# Fitting a helical minibinder to RecX

How does a small protein grip a surface where greasy side chains lie among charged ones? The site on the regulatory protein RecX from Eubacterium mixes leucine and aromatic rings with lysine, arginine and acidic residues. A binder has to cover the nonpolar patches without leaving nearby charges stranded.

The RecX sequence is: MHYITEIKDIGKKCRIIIDDDIVVQLYKGEVRKLGIKADSQFSNESYNEMYNILNKRARERSLFLLKDMDKTEKQIRDKLKLGDYPEDIINNAIEFLKKYGYVDDIRYAKLYISSKQNSKSIKQIKLELYKKGVNKENVSKVLLEMDLSNEEALNKLIEKIIKKYDLNDKTQYNKMCRYLLGKGFSYGEIQEALFKYTNYDTEW

The starting binder, 80 residues with two helices, is: MSEREKAIMAALKEIMSRMDKLIDYVEDELEEALDSGDPSSSPESEPLDAPLYILLRFHIRLRRFLDWLELIIRQRRRRR

Backbone model:
Amino acid sequence: MHYITEIKDIGKKCRIIIDDDIVVQLYKGEVRKLGIKADSQFSNESYNEMYNILNKRARERSLFLLKDMDKTEKQIRDKLKLGDYPEDIINNAIEFLKKYGYVDDIRYAKLYISSKQNSKSIKQIKLELYKKGVNKENVSKVLLEMDLSNEEALNKLIEKIIKKYDLNDKTQYNKMCRYLLGKGFSYGEIQEALFKYTNYDTEW
Amino acid sequence: MSEREKAIMAALKEIMSRMDKLIDYVEDELEEALDSGDPSSSPESEPLDAPLYILLRFHIRLRRFLDWLELIIRQRRRRR
Repeated sequence: MHYITEIKDIGKKCRIIIDDDIVVQLYKGEVRKLGIKADSQFSNESYNEMYNILNKRARERSLFLLKDMDKTEKQIRDKLKLGDYPEDIINNAIEFLKKYGYVDDIRYAKLYISSKQNSKSIKQIKLELYKKGVNKENVSKVLLEMDLSNEEALNKLIEKIIKKYDLNDKTQYNKMCRYLLGKGFSYGEIQEALFKYTNYDTEW
Repeated sequence: MSEREKAIMAALKEIMSRMDKLIDYVEDELEEALDSGDPSSSPESEPLDAPLYILLRFHIRLRRFLDWLELIIRQRRRRR
């Protein structure tokens, strides 16, 4: 047996507290169908029916979140938490999404890296993926598979911007270095890459 | 990428573009279904109508397939 502690009208839905602990949101029609009333008992059968409703709704809401763009597991979890879905229901939705390939943090990371690999260092890409919620183990796994090169990325970036700087001018050289540092490259990497643009011509 | 691969990818992207327009066309119905809890609804009412649910799942899966295929093609090109 469960106990309905509180019901609060929040517009189209009601926010309901069960056993002073569990917080859910139900539509008013669902509240009536389940016979939910404040300060009353709530049968295990009705609780199980409510659970099934929320479980299905969390799954369907998560699919709706994915209709326009790919997302990480964390991004989906954060959205479902705003809807007051219990943690086990969020886990069920996430497992459903993973089972059918609707969410895949490995795939997400691979596509992200592929789009950024010619303009940012490996270090910077790692930090950005962590912020999006891809865990360190998955980021490391993807980076090992993709054979990235800071040197290649840095050289391509330099070729794009080299015309904007006079590398014989110390001030402009330092300005270019600061720009490249902002992309996550180390000073040693930058100095080595710029060395060939200050070299002498080969003879013969 | 071969000319055949380019033609296949272009055709798949056109299909995806048409699917995007279809989802946009029914977007209001999708949102209304997800927000519905109206007591005047049938006792068997669901957040998503079954055809809309199937359409949404197909749309998402097709987009993920295209994402994965593009990644494979990019990886093959880099290894050559």

Nothing here is measured in a lab: the structures are predicted, and every effect is judged from a model's assessment of the interface. Each mutant is compared with its parent sequence, the best design up to that point. Residues belong to the binder unless marked as RecX's or the target's.

## R80Q

What happens when R80, the last residue of the chain and without a lasting RecX contact, becomes glutamine?

Predicted affinity stays about level, and the parent sequence is kept. Q80 finds no partner either, so the lost charge probably has little bearing on the interface.

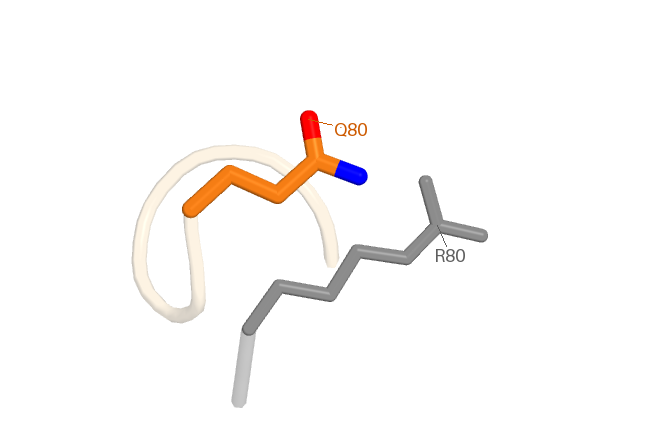
R80Q, with the old side chain in gray and the new in orange; target residues, blue in these close-ups, are too distant to appear here. In every panel, a dashed line is a polar contact in that particular model; the text counts only contacts that most of the models share.

## L71A

L71, on helix 2, rests against RecX's K110 and L111. What does alanine do there?

It is predicted to weaken binding and is dropped. The model no longer places the binder with confidence, which suggests that this starting arrangement relies on leucine's nonpolar reach.

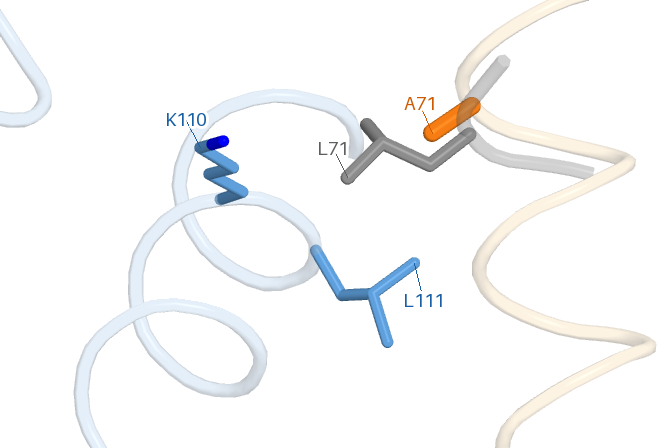
L71A laid onto the parent's pose, beside RecX's K110 and L111.

## R78H

R78, late in helix 2, hydrogen-bonds to the target's Q117 but lies near its positively charged K156. How does histidine compare?

Predicted affinity hardly moves, so arginine stays. H78 only grazes RecX's Q117. Elsewhere, P39 meets the target's K33, while G37 loses a backbone hydrogen bond to its G29. Losing a hydrogen bond and relieving a repulsion may roughly cancel.

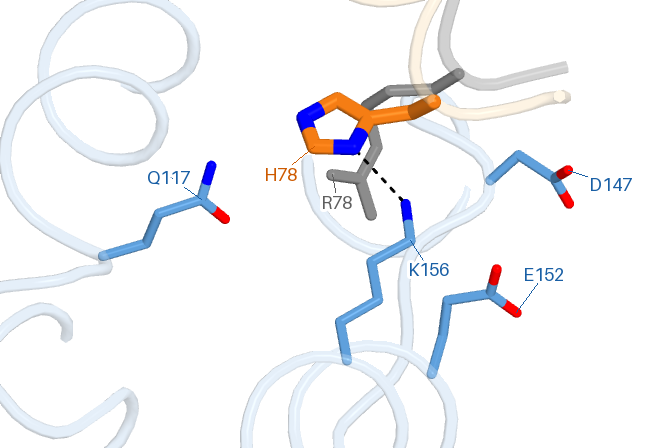
R78H with RecX's Q117, D147, E152 and K156.

## E27R

E27, on helix 1, lies against RecX's K67 and forms a salt bridge with it. What follows from reversing its charge?

Predicted affinity rises, and E27R enters the parent sequence. The binder shifts, with R27 lying against the target's F64 and D20 taking over the salt bridge to its K67. E31 now touches RecX's Y27, while D35 loses its bonds to the target's Y27 and R61. A repulsion from RecX's D68 passes from D24 to D20.

Arginine's long chain and flat, charged tip suit an aromatic ring, though the gain may come from the whole rearrangement.

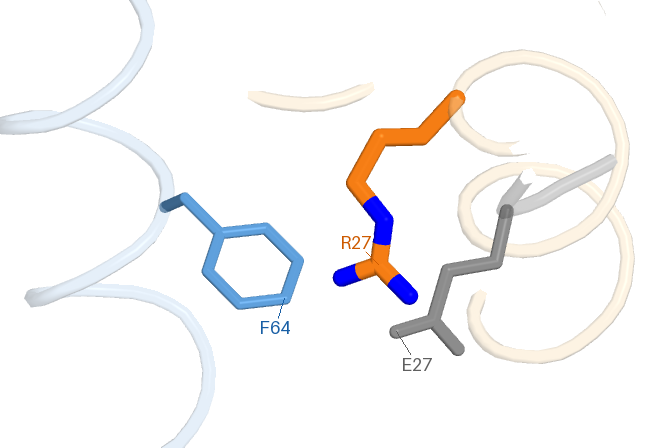
E27R beside RecX's F64, with the old binder laid onto the new pose.

## R27I and L34M

R27 now covers the target's F64. L34, also on helix 1, touches RecX's Y27 and E30 and makes a backbone hydrogen bond with its G29. How do isoleucine and methionine fare together?

The pair is predicted to weaken binding sharply and is discarded. No reliable pose emerges, so contacts cannot explain the fall. Short, branched isoleucine might fail to stand in for arginine, but methionine could also be responsible.

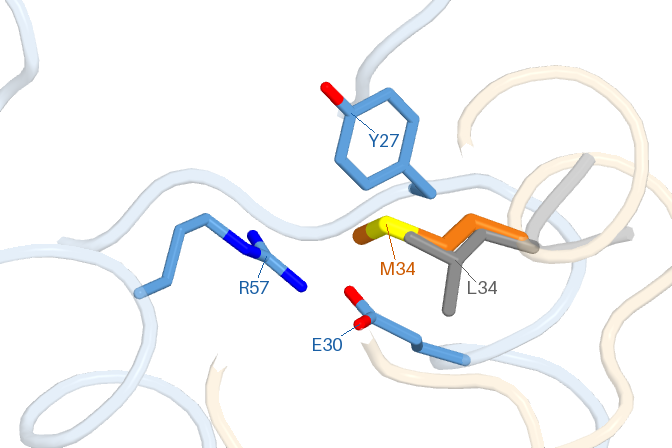
L34M laid onto the parent's pose, with RecX's Y27, E30 and R57.

## L34R, D35V and D67Q

L34 sits against RecX's Y27 and E30, D35 makes a hydrogen bond involving the backbone with its R32, and D67 on helix 2 has no stable partner. What comes of replacing all three?

Together they are predicted to strengthen binding, and all are carried forward. R34 lies along the target's Y27 and R57, keeps the backbone bond to its G29 and adds a salt bridge to its E60. V35 retains the bond to RecX's R32, touches its K12 and Y27, and also bonds backbone to backbone with its G29. Q67 just brushes the target's D68, and E31 gains contact with its K12.

The new charge pair and extra cover for the tyrosine are plausible causes, but no single replacement can be credited.

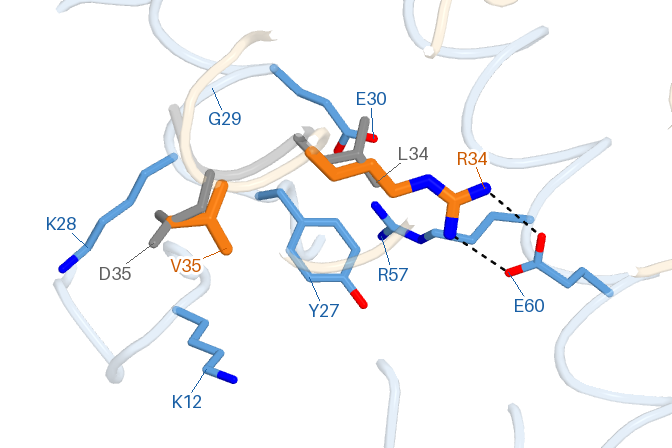
L34R and D35V among RecX's K12, Y27, K28, G29, E30, R57 and E60.

## L56W

L56, on helix 2, nestles against the target's L63, F64 and K67. What is the effect of tryptophan?

Predicted affinity falls steeply, and leucine stays. W56 touches RecX's E60, L63 and F64 but not its K67, and L52 loses contact with the target's E60. A new salt bridge from D24 to RecX's K67 does not compensate. The large ring probably disturbs a close fit between the helices.

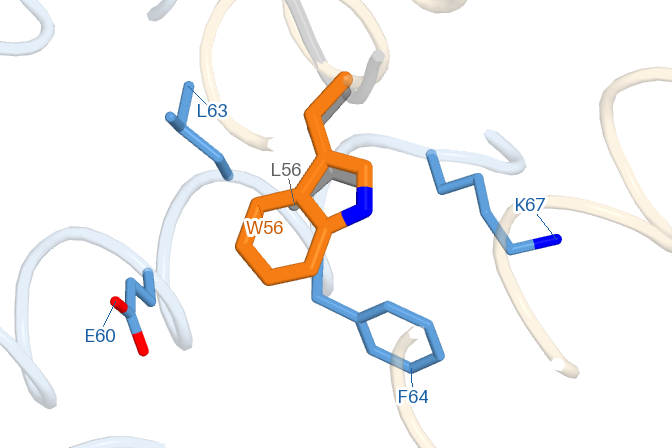
L56W with RecX's E60, L63, F64 and K67.

## L56A

What if the same leucine, against RecX's L63, F64 and K67, becomes alanine?

This mutant is predicted to weaken binding, less severely than tryptophan, and is set aside. A56 scarcely reaches the target's L63, and L52 again leaves its E60. With both larger and smaller side chains losing ground, the patch appears to favor something of leucine's size.

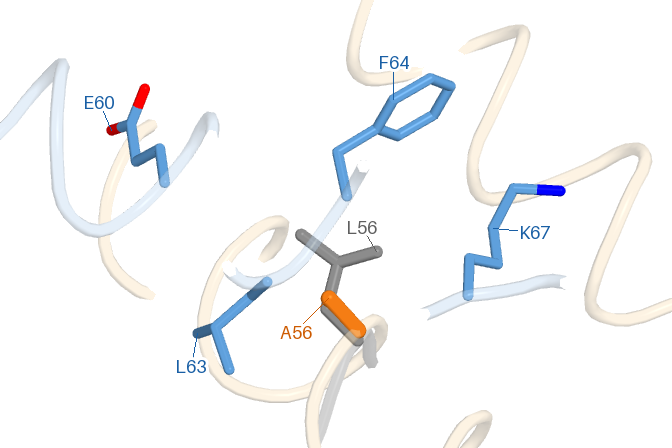
L56A with RecX's E60, L63, F64 and K67.

## R57L and R63W

On helix 2, R57 touches RecX's L63 and Y102 and hydrogen-bonds to that tyrosine. R63 lies along the target's K67, D68 and M69, bonds to the backbone of its L66 and K67, and forms a salt bridge with its D70. What happens when both turn hydrophobic?

Predicted affinity falls, and neither is kept. L57 and W63 still touch most of the same surface, but their hydrogen bonds and the salt bridge are gone. Y53 gains a hydrogen bond to RecX's R59. Nonpolar contact seems a poor substitute for the lost bonds, though the two effects cannot be separated.

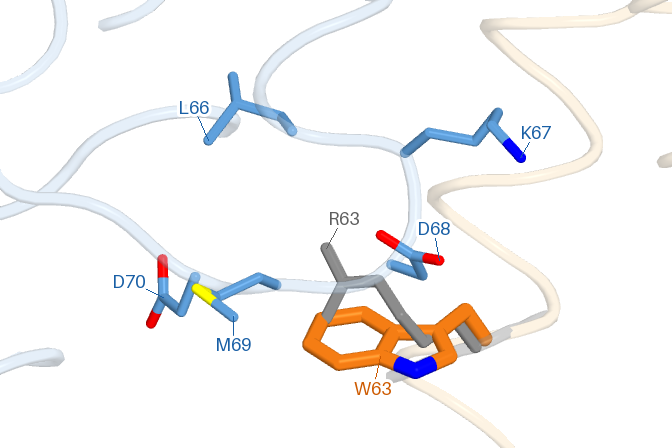
R63W beside RecX's L66, K67, D68, M69 and D70.

## S45V and R78E

S45, early in helix 2, has no persistent target contact, and R78 now only skims RecX's N118. How do valine and glutamate compare?

Predicted binding is essentially unchanged, and the parent sequence stands. Neither new residue engages RecX, which probably explains why even a charge reversal passes unnoticed.

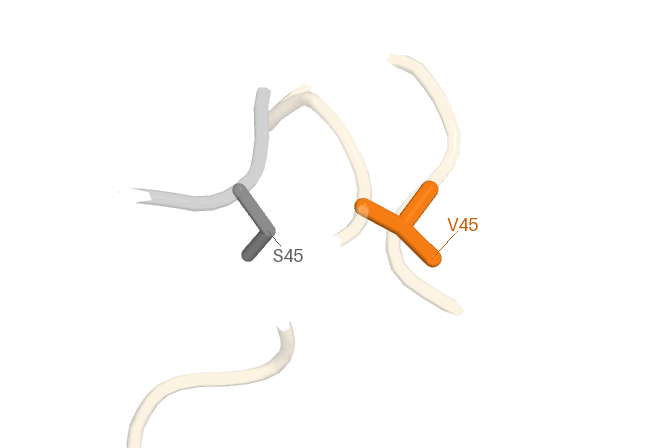
S45V, with no RecX residue near enough to draw.

## M1G, S42A and L71A

The loop residues M1 and S42 make no lasting contact with RecX, and in this parent neither does L71. What does trimming all three do?

Predicted affinity holds about steady, and the mutant is not adopted. The smaller residues also make no stable contact. L71A was costly when leucine touched the target, so its importance apparently depends on the pose.

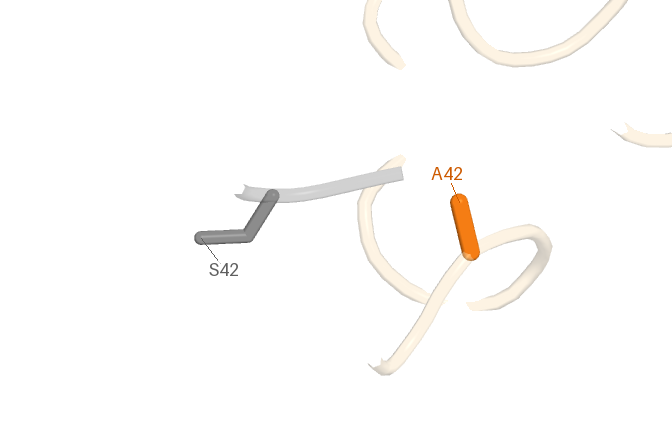
S42A, with the old binder laid onto the new pose and no RecX residue close by.

## R34Q and R63D

R34 lies on RecX's Y27 and R57 and pairs with its E60, while R63 binds the backbone of the target's L66 and K67 and pairs with its D70. What results from glutamine and aspartate?

The combination is predicted to weaken binding and is rejected. Q34 keeps contact with RecX's Y27 and the backbone bond to its G29, but has no salt bridge. D63 hardly reaches the target's K67, D68 and M69. R64 loses its own salt bridge to RecX's D70, and its backbone partners switch from the target's G101 and Y102 to its L66 and M69. The lost charge pairs are a likely cause, with each replacement's share unknown.

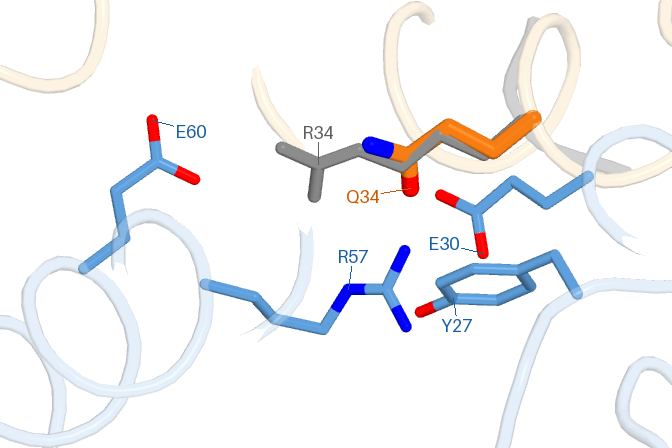
R34Q with RecX's Y27, E30, R57 and E60.

## P47K and Y53V

P47, near the start of helix 2, has no regular target contact, while Y53 leans on RecX's R59 and L63. How does the binder respond to lysine and valine?

Predicted affinity rises, and both join the parent sequence. K47 stays clear of RecX. V53 touches the target's E60 and L63, and R57 gains contact with its F96. A smaller side chain may let the helix settle better, or removing proline may steady the helix itself. This mutant cannot distinguish the two.

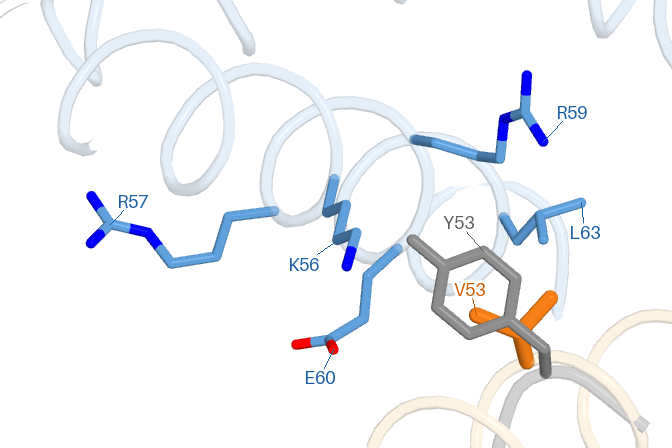
Y53V among RecX's K56, R57, R59, E60 and L63.

## R4E

R4, early in helix 1, has no consistent contact with RecX. What does an opposite charge do?

It leaves predicted affinity much as it was and is not retained. E4 is likewise unengaged, so its charge is probably too remote to matter.

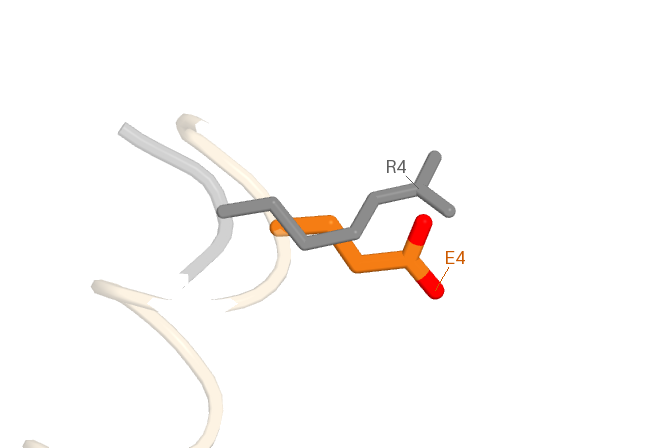
R4E, with no RecX residue within drawing range.

## R63E and R64Y

R63 and R64 both form salt bridges with RecX's D70. R63 also bonds to the backbone of the target's L66 and K67. R64 bonds to that of its G101 and Y102, and lies against its Y102 and like-charged R107. How do glutamate and tyrosine perform?

Predicted affinity falls, so both arginines remain. E63 only glances off RecX's K67 and D68, Y64 hydrogen-bonds to its R107, and H59 picks up a bond to the backbone of its K67. Relieving the repulsion seems not to repay the loss of the arginines' bonds, and glutamate brings negative charge to an acidic loop.

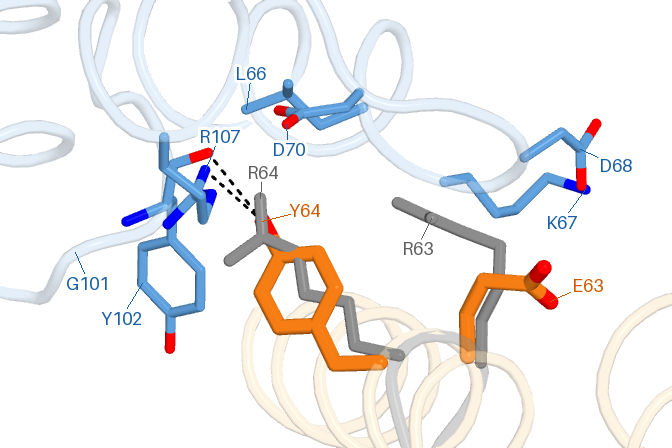
R63E and R64Y with RecX's L66, K67, D68, D70, G101, Y102 and R107.

## R57E

R57 lies against the target's L63, F96 and Y102 and hydrogen-bonds to the tyrosine. What changes with glutamate?

Predicted binding is about the same, and the parent sequence is kept. E57 loses RecX's F96 but still touches its L63 and Y102 and preserves the hydrogen bond. H59 gains a bond to the backbone of the target's K67. Positive charge appears dispensable here, which hints that R63W contributed to the fall seen alongside R57L, although leucine also lacked the hydrogen bond.

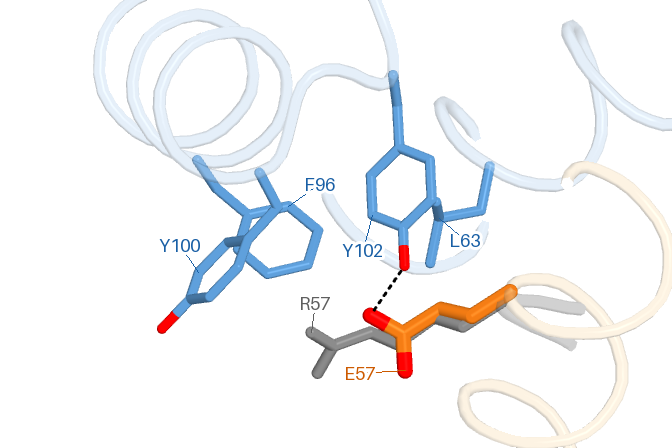
R57E with RecX's L63, F96, Y100 and Y102.

## W68A and L71A

Neither W68 nor L71, both on helix 2, stays in contact with RecX in this parent. What happens when both become alanine?

Predicted affinity shows no clear change, and they are not carried forward. The alanines make no steady contact either, suggesting that this stretch adds little to the interface.

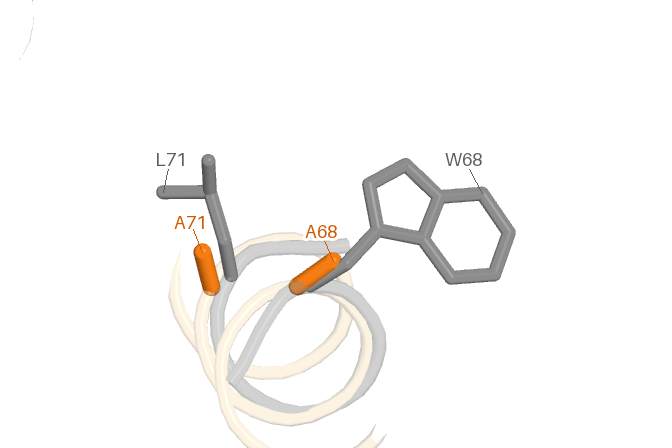
W68A and L71A, with no RecX residue close enough to show.

## What does RecX want from a binder?

The best design carries E27R, L34R, D35V, P47K, Y53V and D67Q. Its interface is modelled with confidence, and its predicted affinity is far above that of the start.

Its sequence is: MSEREKAIMAALKEIMSRMDKLIDYVRDELEEARVSGDPSSSPESEKLDAPLVILLRFHIRLRRFLQWLELIIRQRRRRR

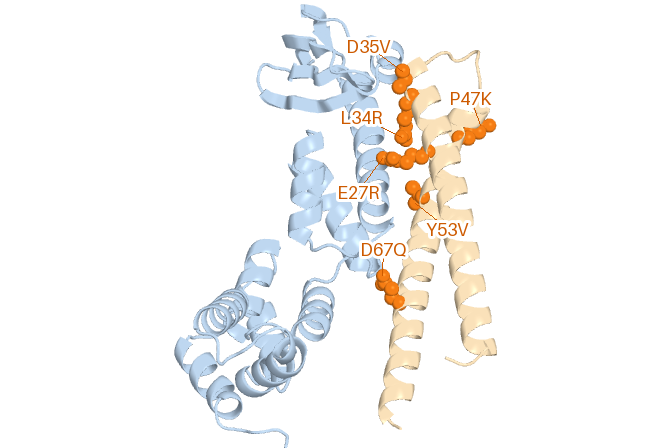
The final complex, with RecX in pale blue, the binder in pale orange and side chains that differ from the start as orange spheres.

The predictions favor a nonpolar center of moderate-sized side chains. V53, L56 and I60 gather around RecX's L63, with leucine at 56 preferred to both alanine and tryptophan. Position 57 accepts either charge, with both arginine and glutamate hydrogen-bonding to the target's Y102.

Around that center, they favor long, charged side chains with specific partners. On helix 1, R27 covers RecX's F64, R34 pairs with its E60, and D20 and E31 pair with its K67 and K12. R34 and V35 also touch the target's Y27 and bond to the backbone of its G29. On helix 2, R63 and R64 engage RecX's D70 and nearby backbone. Of these peripheral choices, only R27 is supported by a single replacement.

The predictions argue against greatly resizing position 56 or giving up the arginines at 27, 34, 63 and 64, although each was removed only alongside another change. The chain ends and positions 42, 45, 68, 71 and 78 appear tolerant, provided the pose keeps them off the interface.